The target was an AlpA family transcriptional regulator from Acinetobacter, possibly a single domain of the full protein, with this sequence: MRKLRLTKKEVCYMLSIKADKLRKLIIEDETFPRPIKDGQNRQSPVYFDLNAIEAWWQSRLENSLNNYV

The site was largely helical, with exposed hydrophobic side chains bordered by charged and polar ones. The binder was a nanobody (VHH), which began with this sequence: DVQLVESGGGLVQAGGSLRLSCAASGFTVSEAIMYWGRQAPGKGREWVSFIFAGEGFTAYASSVKGRFTISRDNAKNTLYLQMNNLKPEDTALYYCAKLDDFSSSGFHASWGQGTQVTVSS

The predicted pose of the binder on its target:
Amino acid sequence: MRKLRLTKKEVCYMLSIKADKLRKLIIEDETFPRPIKDGQNRQSPVYFDLNAIEAWWQSRLENSLNNYV
Amino acid sequence: DVQLVESGGGLVQAGGSLRLSCAASGFTVSEAIMYWGRQAPGKGREWVSFIFAGEGFTAYASSVKGRFTISRDNAKNTLYLQMNNLKPEDTALYYCAKLDDFSSSGFHASWGQGTQVTVSS
Repeated sequence: MRKLRLTKKEVCYMLSIKADKLRKLIIEDETFPRPIKDGQNRQSPVYFDLNAIEAWWQSRLENSLNNYV
Repeated sequence: DVQLVESGGGLVQAGGSLRLSCAASGFTVSEAIMYWGRQAPGKGREWVSFIFAGEGFTAYASSVKGRFTISRDNAKNTLYLQMNNLKPEDTALYYCAKLDDFSSSGFHASWGQGTQVTVSS
């Protein structure tokens, strides 16, 4: 069964990055998927949609290979 | 140092199957984003499939989806590409790759030497 949403820790593990780089991606890269709050509080946990992360990654890989090759 | 050694390529008739292997050393396969690329004669390189670090979510290029399966064996530190229902268009030099880093300027990857797959009609 495929997991549909990911925590920040799971995204970091999936992309092989640390928390600071994820934070910078969220803030500085408008193309990176927006976190989804599970609640209205400032402290409410945030999640990421797995399909959105995959689509974002695919788009960047395709662009890099076109420029790399 | 990172080393990637591909094997399992060869000549196969259309409709056949091959399994490519990529023996990795110098890093742990499950902690890296790994992918297969290929380069056909007279064409640029294209990505074929990738597998994310950790739980190992996978993705495929549309041209191979449903026919190719990427997997890894963490005990052997080896990446695989199972290729079924091969077509002449799949003829290419296949490369295993490890993502070293990514940034706004692009991807930095370590590549193996590649293994040739030739599909005859």

All structures and binding outcomes described here came from computational prediction, and none was measured. In the starting model, CDR1 and CDR2 met target M14, L15 and S16, while CDR3 reached target I17, K21 and L25. All three loops and framework residue W47 also lay against the target helix that carries W57 and L61. Each variant was built on, and compared with, the best design up to that point, called the baseline. All edits were to the binder.

The first variant, G106P, replaced a CDR3 glycine that only grazed target S64. It ranked worse than the baseline, and the binder could no longer be placed on the target with confidence. So slight a contact does not explain the loss, but proline restricts the backbone far more than glycine and may have disfavored the shape of the loop.

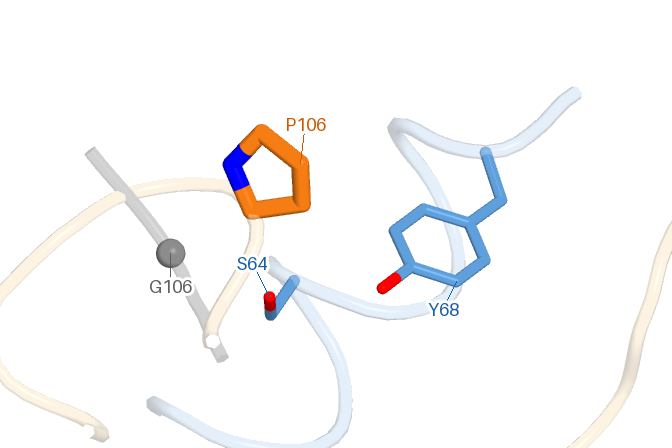
G106P is shown near target S64 and Y68, with the old side chain in gray, the new one in orange and target residues in blue. Dashes in these pictures mark polar contacts in a single prediction; the description keeps to bonds found in a majority of the models.

I33S/F102K changed two hydrophobic residues. In CDR1, I33 had rested on target L15 and W57. In CDR3, F102 had nestled among target I17, K21, L25, W56 and W57, its backbone hydrogen-bonded to K21. The pair was predicted to be harmful and gave no reliable binding geometry. A small polar serine and a charged lysine were probably poor partners for this nonpolar surface, although their effects were not separated.

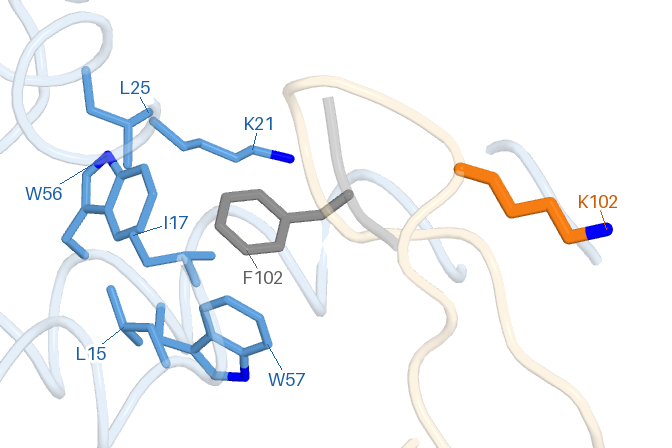
F102K, superimposed on the baseline pose, is shown with target L15, I17, K21, L25, W56 and W57.

I33E/F57Y again replaced the isoleucine lying on target L15 and W57, along with a CDR2 phenylalanine that touched target L6, M14 and L50. The result was a large predicted loss, with no dependable model of the complex. Burying a glutamate against leucine and tryptophan would be costly, but this variant alone could not assign the loss to either edit.

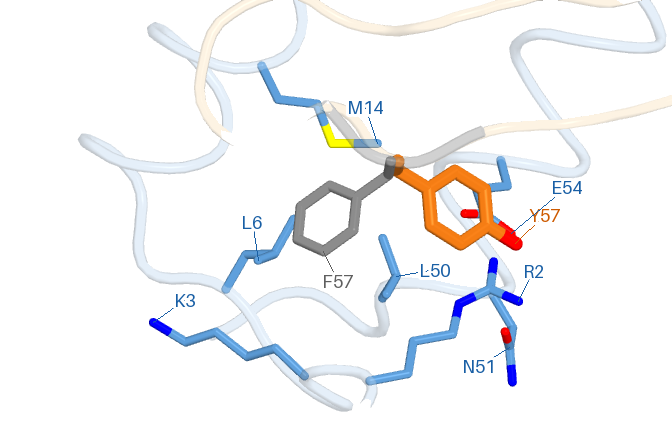
F57Y, laid onto the baseline pose, is shown with target R2, L6, M14, L50 and their neighbors.

F52M/S104D altered a CDR2 ring that contacted target M14, L15, E54 and W57, and a CDR3 serine that brushed target R60. The variant ranked about level with the baseline and was not kept. M52 retained the ring's partners except E54, and D104 remained marginal. Binder A53 lost its backbone hydrogen bond to target M14, and binder F57 traded target M14 and L50 for E54. New packing of binder A59 on target Q58 and binder F102 on target R60 may have offset these losses.

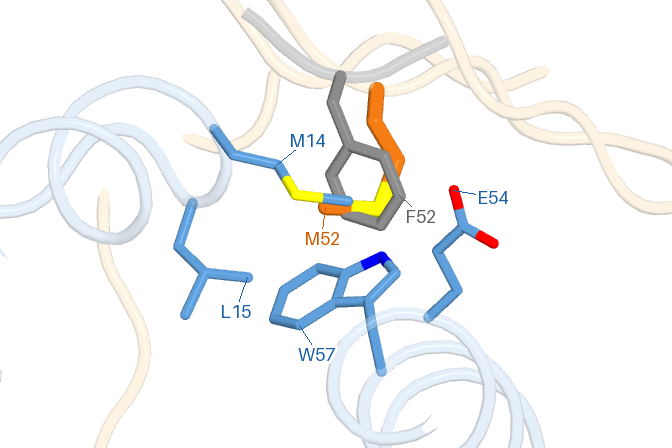
F52M is shown against target M14, L15, E54 and W57.

F107I replaced a CDR3 phenylalanine that lay against target W57, R60, L61 and S64 and made a backbone hydrogen bond to S64. The edit was predicted to be harmless but brought no gain, so the baseline stood. Isoleucine reached the same residues without the hydrogen bond, suggesting that this patch did not require an aromatic ring.

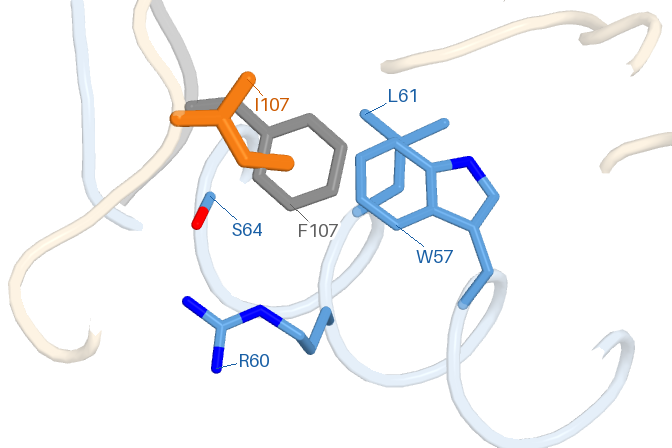
F107I is shown with target W57, R60, L61 and S64.

F57Y/F107I combined that edit on the target's W57 helix with a change to the ring touching target L6, M14 and L50. It ranked far better and became the baseline. Y57 contacted target R2, M14 and L50, I107 packed as it had alone, and binder F50 lost contact with target L61. Since F107I alone had been neutral, the gain pointed to F57Y, by itself or in concert with it. Tyrosine may suit a spot where nonpolar surface meets a polar rim.

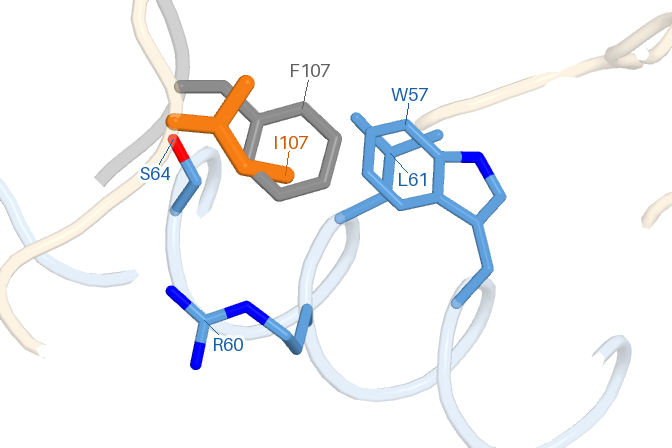
The F107I edit of this pair is shown with target W57, R60, L61 and S64.

G54V/F102D changed a CDR2 glycine just within reach of target Y13 and the phenylalanine seated among target I17, K21, L25, W56 and W57. This variant ranked far lower. V54 packed against Y13, but D102 kept only a glancing contact with K21. Added contacts elsewhere, including binder Y35 with target L65, did not compensate. Emptying the hydrophobic patch was the likeliest cause, even though aspartate is opposite in charge to the nearby lysine.

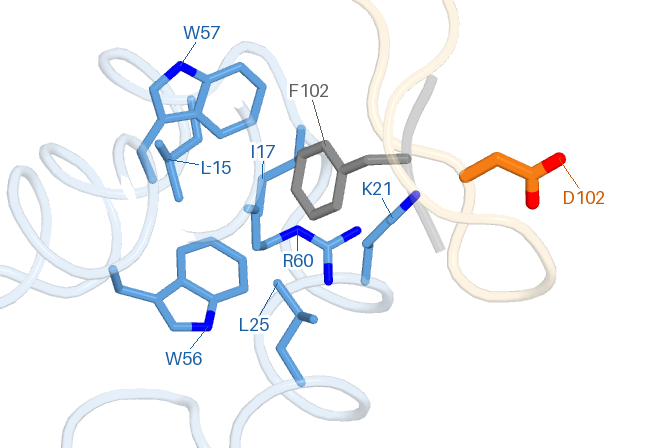
F102D is shown with target I17, K21, L25, W56, W57 and nearby residues.

In F50S/S104E, the edited residues were a CDR2 ring resting on target W57 and Q58 and the serine at the fringe of target R60. A predicted loss followed. S50 only skimmed target W57 and L61, E104 came close to the like-charged target E28, and binder W47 lost its hydrogen bond to target E62. Reduced packing and charge repulsion could both have contributed.

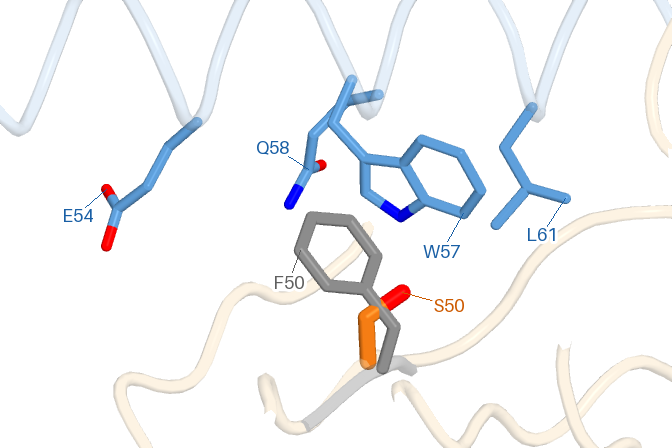
F50S is shown beside target E54, W57, Q58 and L61.

F52L/S103T replaced the ring covering target M14, L15, E54 and W57, and a CDR3 serine whose backbone hydrogen-bonded to target R60. It ranked far worse. T103 preserved that bond and binder A53 gained packing on target M14, but L52 reached only M14 and W57. The lost contact with L15, which methionine had maintained, was a plausible cause, though the branched threonine may also have strained CDR3.

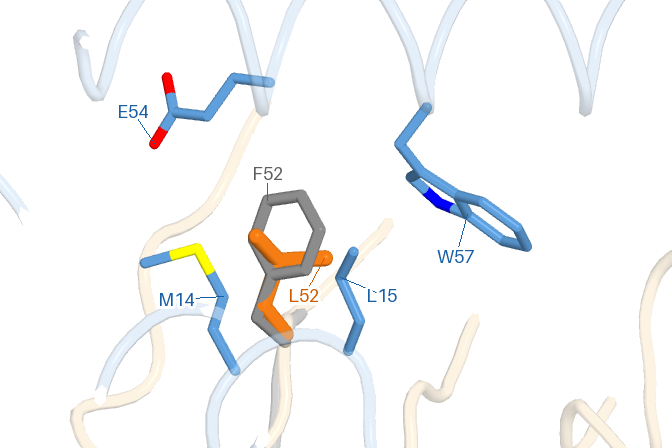
F52L is shown with target M14, L15, E54 and W57.

I33P/F52T edited two residues that shared target L15 and W57, with F52 also covering target M14 and E54. The combination was predicted to be very harmful, and no trustworthy pose emerged. Proline may have distorted the binder backbone while the smaller threonine left hydrophobic surface uncovered.

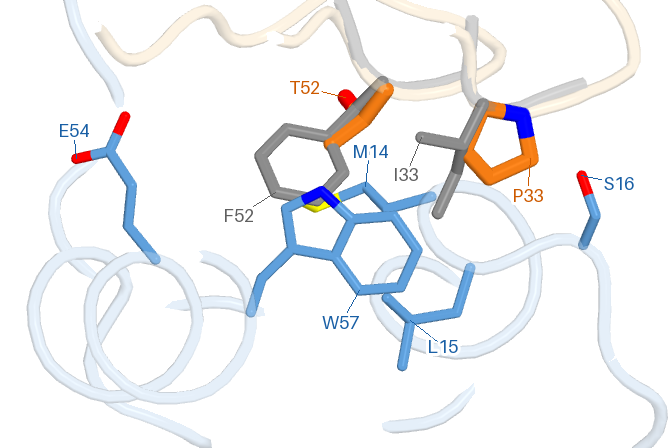
I33P and F52T are shown with target M14, L15, S16, E54 and W57.

Y35I/D101I replaced a CDR1 tyrosine touching target L61 and a CDR3 aspartate that formed a salt bridge with target K21. The variant ranked lower. I35 still touched L61, and I101 packed against target L15, I17, W56 and W57, with a backbone hydrogen bond to K21. Binder F102, however, lost its packing on target I17, K21 and L25. The new isoleucine appeared to compete with its neighbor for one patch, although a cost from Y35I could not be excluded.

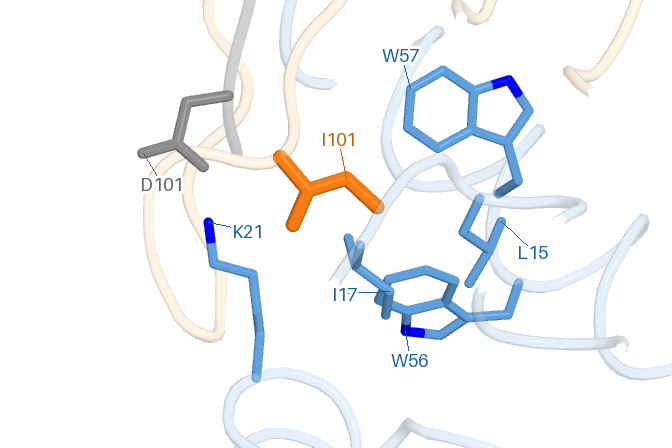
D101I is shown with target L15, I17, K21, W56 and W57.

F52G/I107T removed the side chain over target M14, L15, E54 and W57 and changed the one against target W57, R60, L61 and S64. The predicted loss was large, and the binder shifted on the target. G52 merely grazed target S16, while T107 touched R60 and S64 and hydrogen-bonded to R60. Binder Y35 gained a hydrogen bond, but binder E31 and W47 lost theirs. The new polar contacts apparently could not replace hydrophobic packing around target W57.

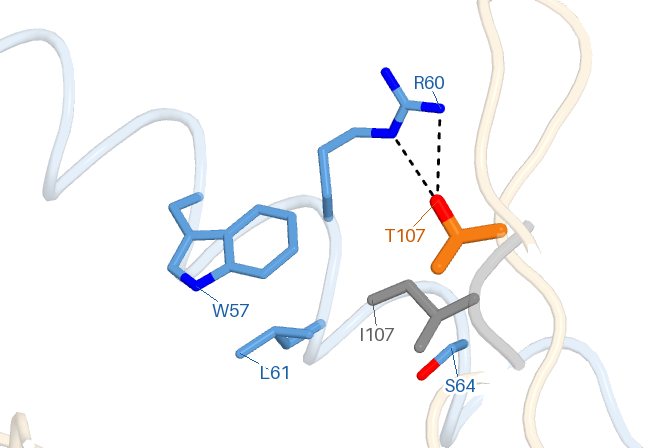
I107T is shown beside target W57, R60, L61 and S64.

A109D changed a CDR3 alanine that had no persistent contact with the target. It ranked higher and was carried forward with F57Y/F107I. D109 likewise made no lasting contact, although binder W47 now also reached target L65. The contacts did not clearly explain the gain, which may have come indirectly from loop shape or overall charge.

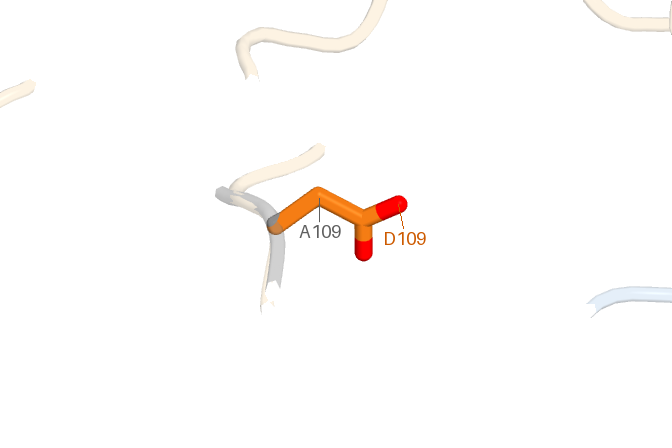
A109D is shown with no target residue near enough to be drawn.

F102V/S103R altered the ring set among target I17, K21, L25, W56 and W57, and the adjacent serine bonded through its backbone to target R60. The edits were predicted to be harmful. Both positions kept their backbone hydrogen bonds, but V102 packed only on W56, and contact with target L65 passed from binder W47 to binder R45. Valine was probably too small for the patch, and an arginine near target R60 may have added repulsion.

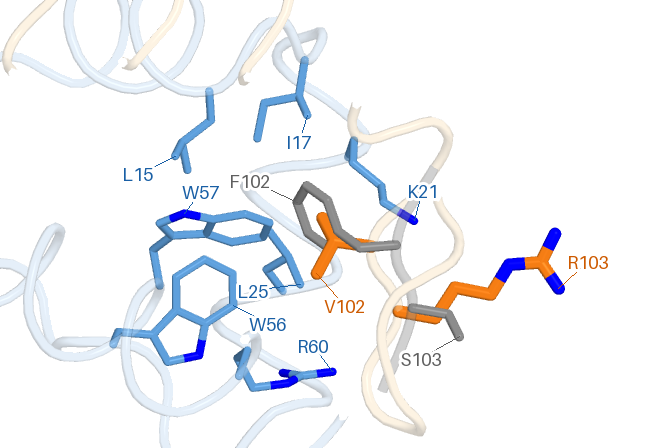
F102V and S103R are shown with target residues including I17, K21, L25, W56, W57 and R60.

S103D changed only the serine whose backbone bonded to target R60. The ranking was essentially unchanged, and the baseline was retained. D103 made the same bond, as expected of an interaction that does not use the side chain, and formed no salt bridge with the arginine.

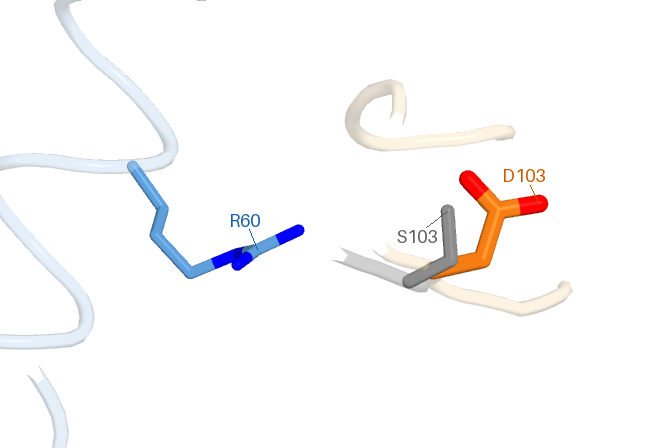
S103D is shown next to target R60.

Y35L/A53I replaced the tyrosine on target L61 and a CDR2 alanine that shared a backbone-to-backbone hydrogen bond with target M14. It ranked far worse, and the placement of the binder became uncertain. A bulky isoleucine may have prevented the two backbones from approaching closely, but loss of the tyrosine could also have mattered.

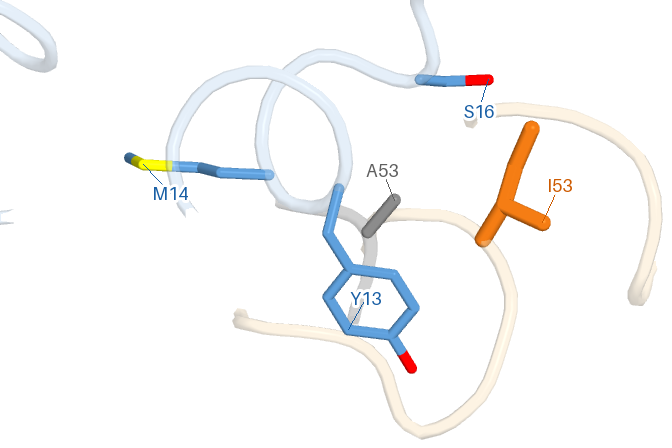
A53I is shown with target Y13, M14 and S16.

D101Y exchanged the aspartate that was salt-bridged to target K21 for an aromatic residue. It was predicted to be harmless, without advantage, and was not adopted. Y101 made no stable target contact, which suggested that the salt bridge contributed little, as is common for ion pairs exposed to solvent.

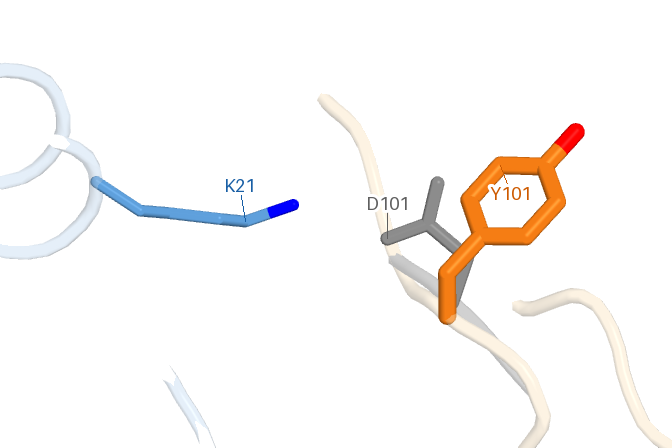
D101Y is shown near target K21.

A53Y/Y57S edited the alanine bonded to the backbone of target M14 and the tyrosine then resting on target M14 and L50. A large predicted loss resulted, and the complex could not be modelled with confidence. Crowding at binder position 53 and lost packing at position 57 were both plausible reasons.

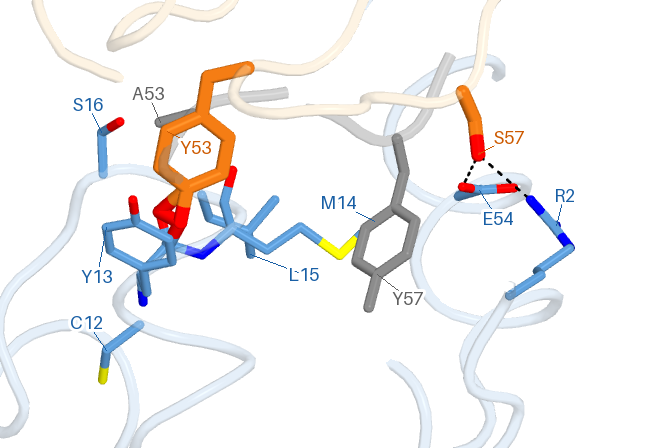
A53Y and Y57S are shown with target R2, C12, Y13, M14, L15, S16 and E54.

L99V/S103D shortened a CDR3 leucine that touched target W57 and again changed the serine bonded to target R60. The pair was predicted to be helpful and became the baseline. V99 still touched W57 and D103 kept the backbone bond, while binder G106 lost a backbone hydrogen bond to R60. Because S103D alone had been neutral, the gain implicated L99V, alone or in combination, but the contacts offered no clear reason for it.

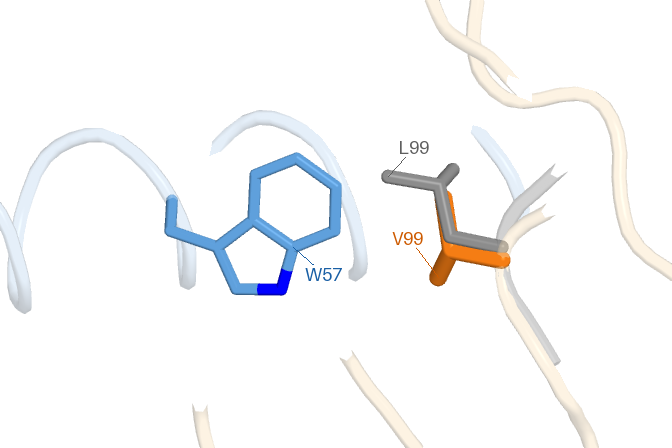
L99V is shown against target W57.

The best design overall carried F57Y/L99V/S103D/F107I/A109D. It ranked far better than the starting design, had a confidently predicted interface, and had this sequence: DVQLVESGGGLVQAGGSLRLSCAASGFTVSEAIMYWGRQAPGKGREWVSFIFAGEGYTAYASSVKGRFTISRDNAKNTLYLQMNNLKPEDTALYYCAKVDDFDSSGIHDSWGQGTQVTVSS

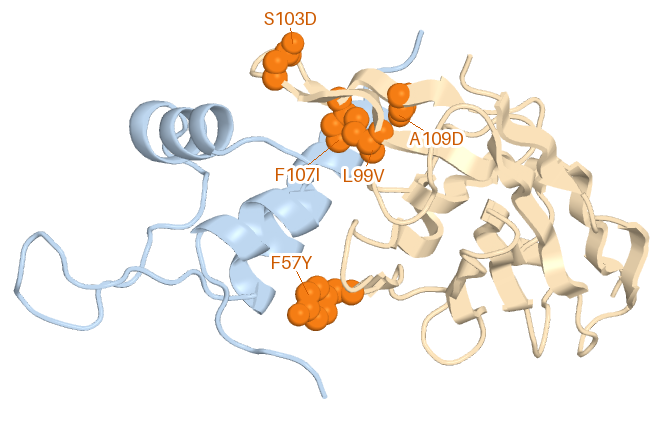
The final complex is shown with the target in pale blue, the binder in pale orange and the side chains that differ from the start as orange spheres.

Taken together, the predictions favored a binder that covered target W57 and the surface around it with well-fitted hydrophobic side chains. In the binder, that meant a large ring at position 102 for the patch formed by target I17, K21, L25 and W56, isoleucine at 33 over target L15, and phenylalanine at 50 and 52, with methionine tolerated at 52 in one pairing. Binder Y35 and W47 covered target L61, and a small alanine at 53 accompanied the backbone bond to target M14. Tyrosine at 57 with isoleucine at 107 gave the largest predicted gain, followed by aspartate at 109 and by valine at 99 with aspartate at 103. The salt bridge from binder position 101 appeared dispensable.

The predictions disfavored variants with charged or small residues in place of the hydrophobic ones at binder positions 33, 50, 52, 57 and 102, as well as those with leucine at 52, threonine at 107, bulk at 53, an aliphatic residue at 35, or proline at 33 or 106. They also argued against a side chain at 101 that competes with binder F102, and against glutamate at 104 near target E28. Apart from G106P, these cautions came from paired edits, so they describe the chemistry the surface favored more firmly than the cost of any single edit.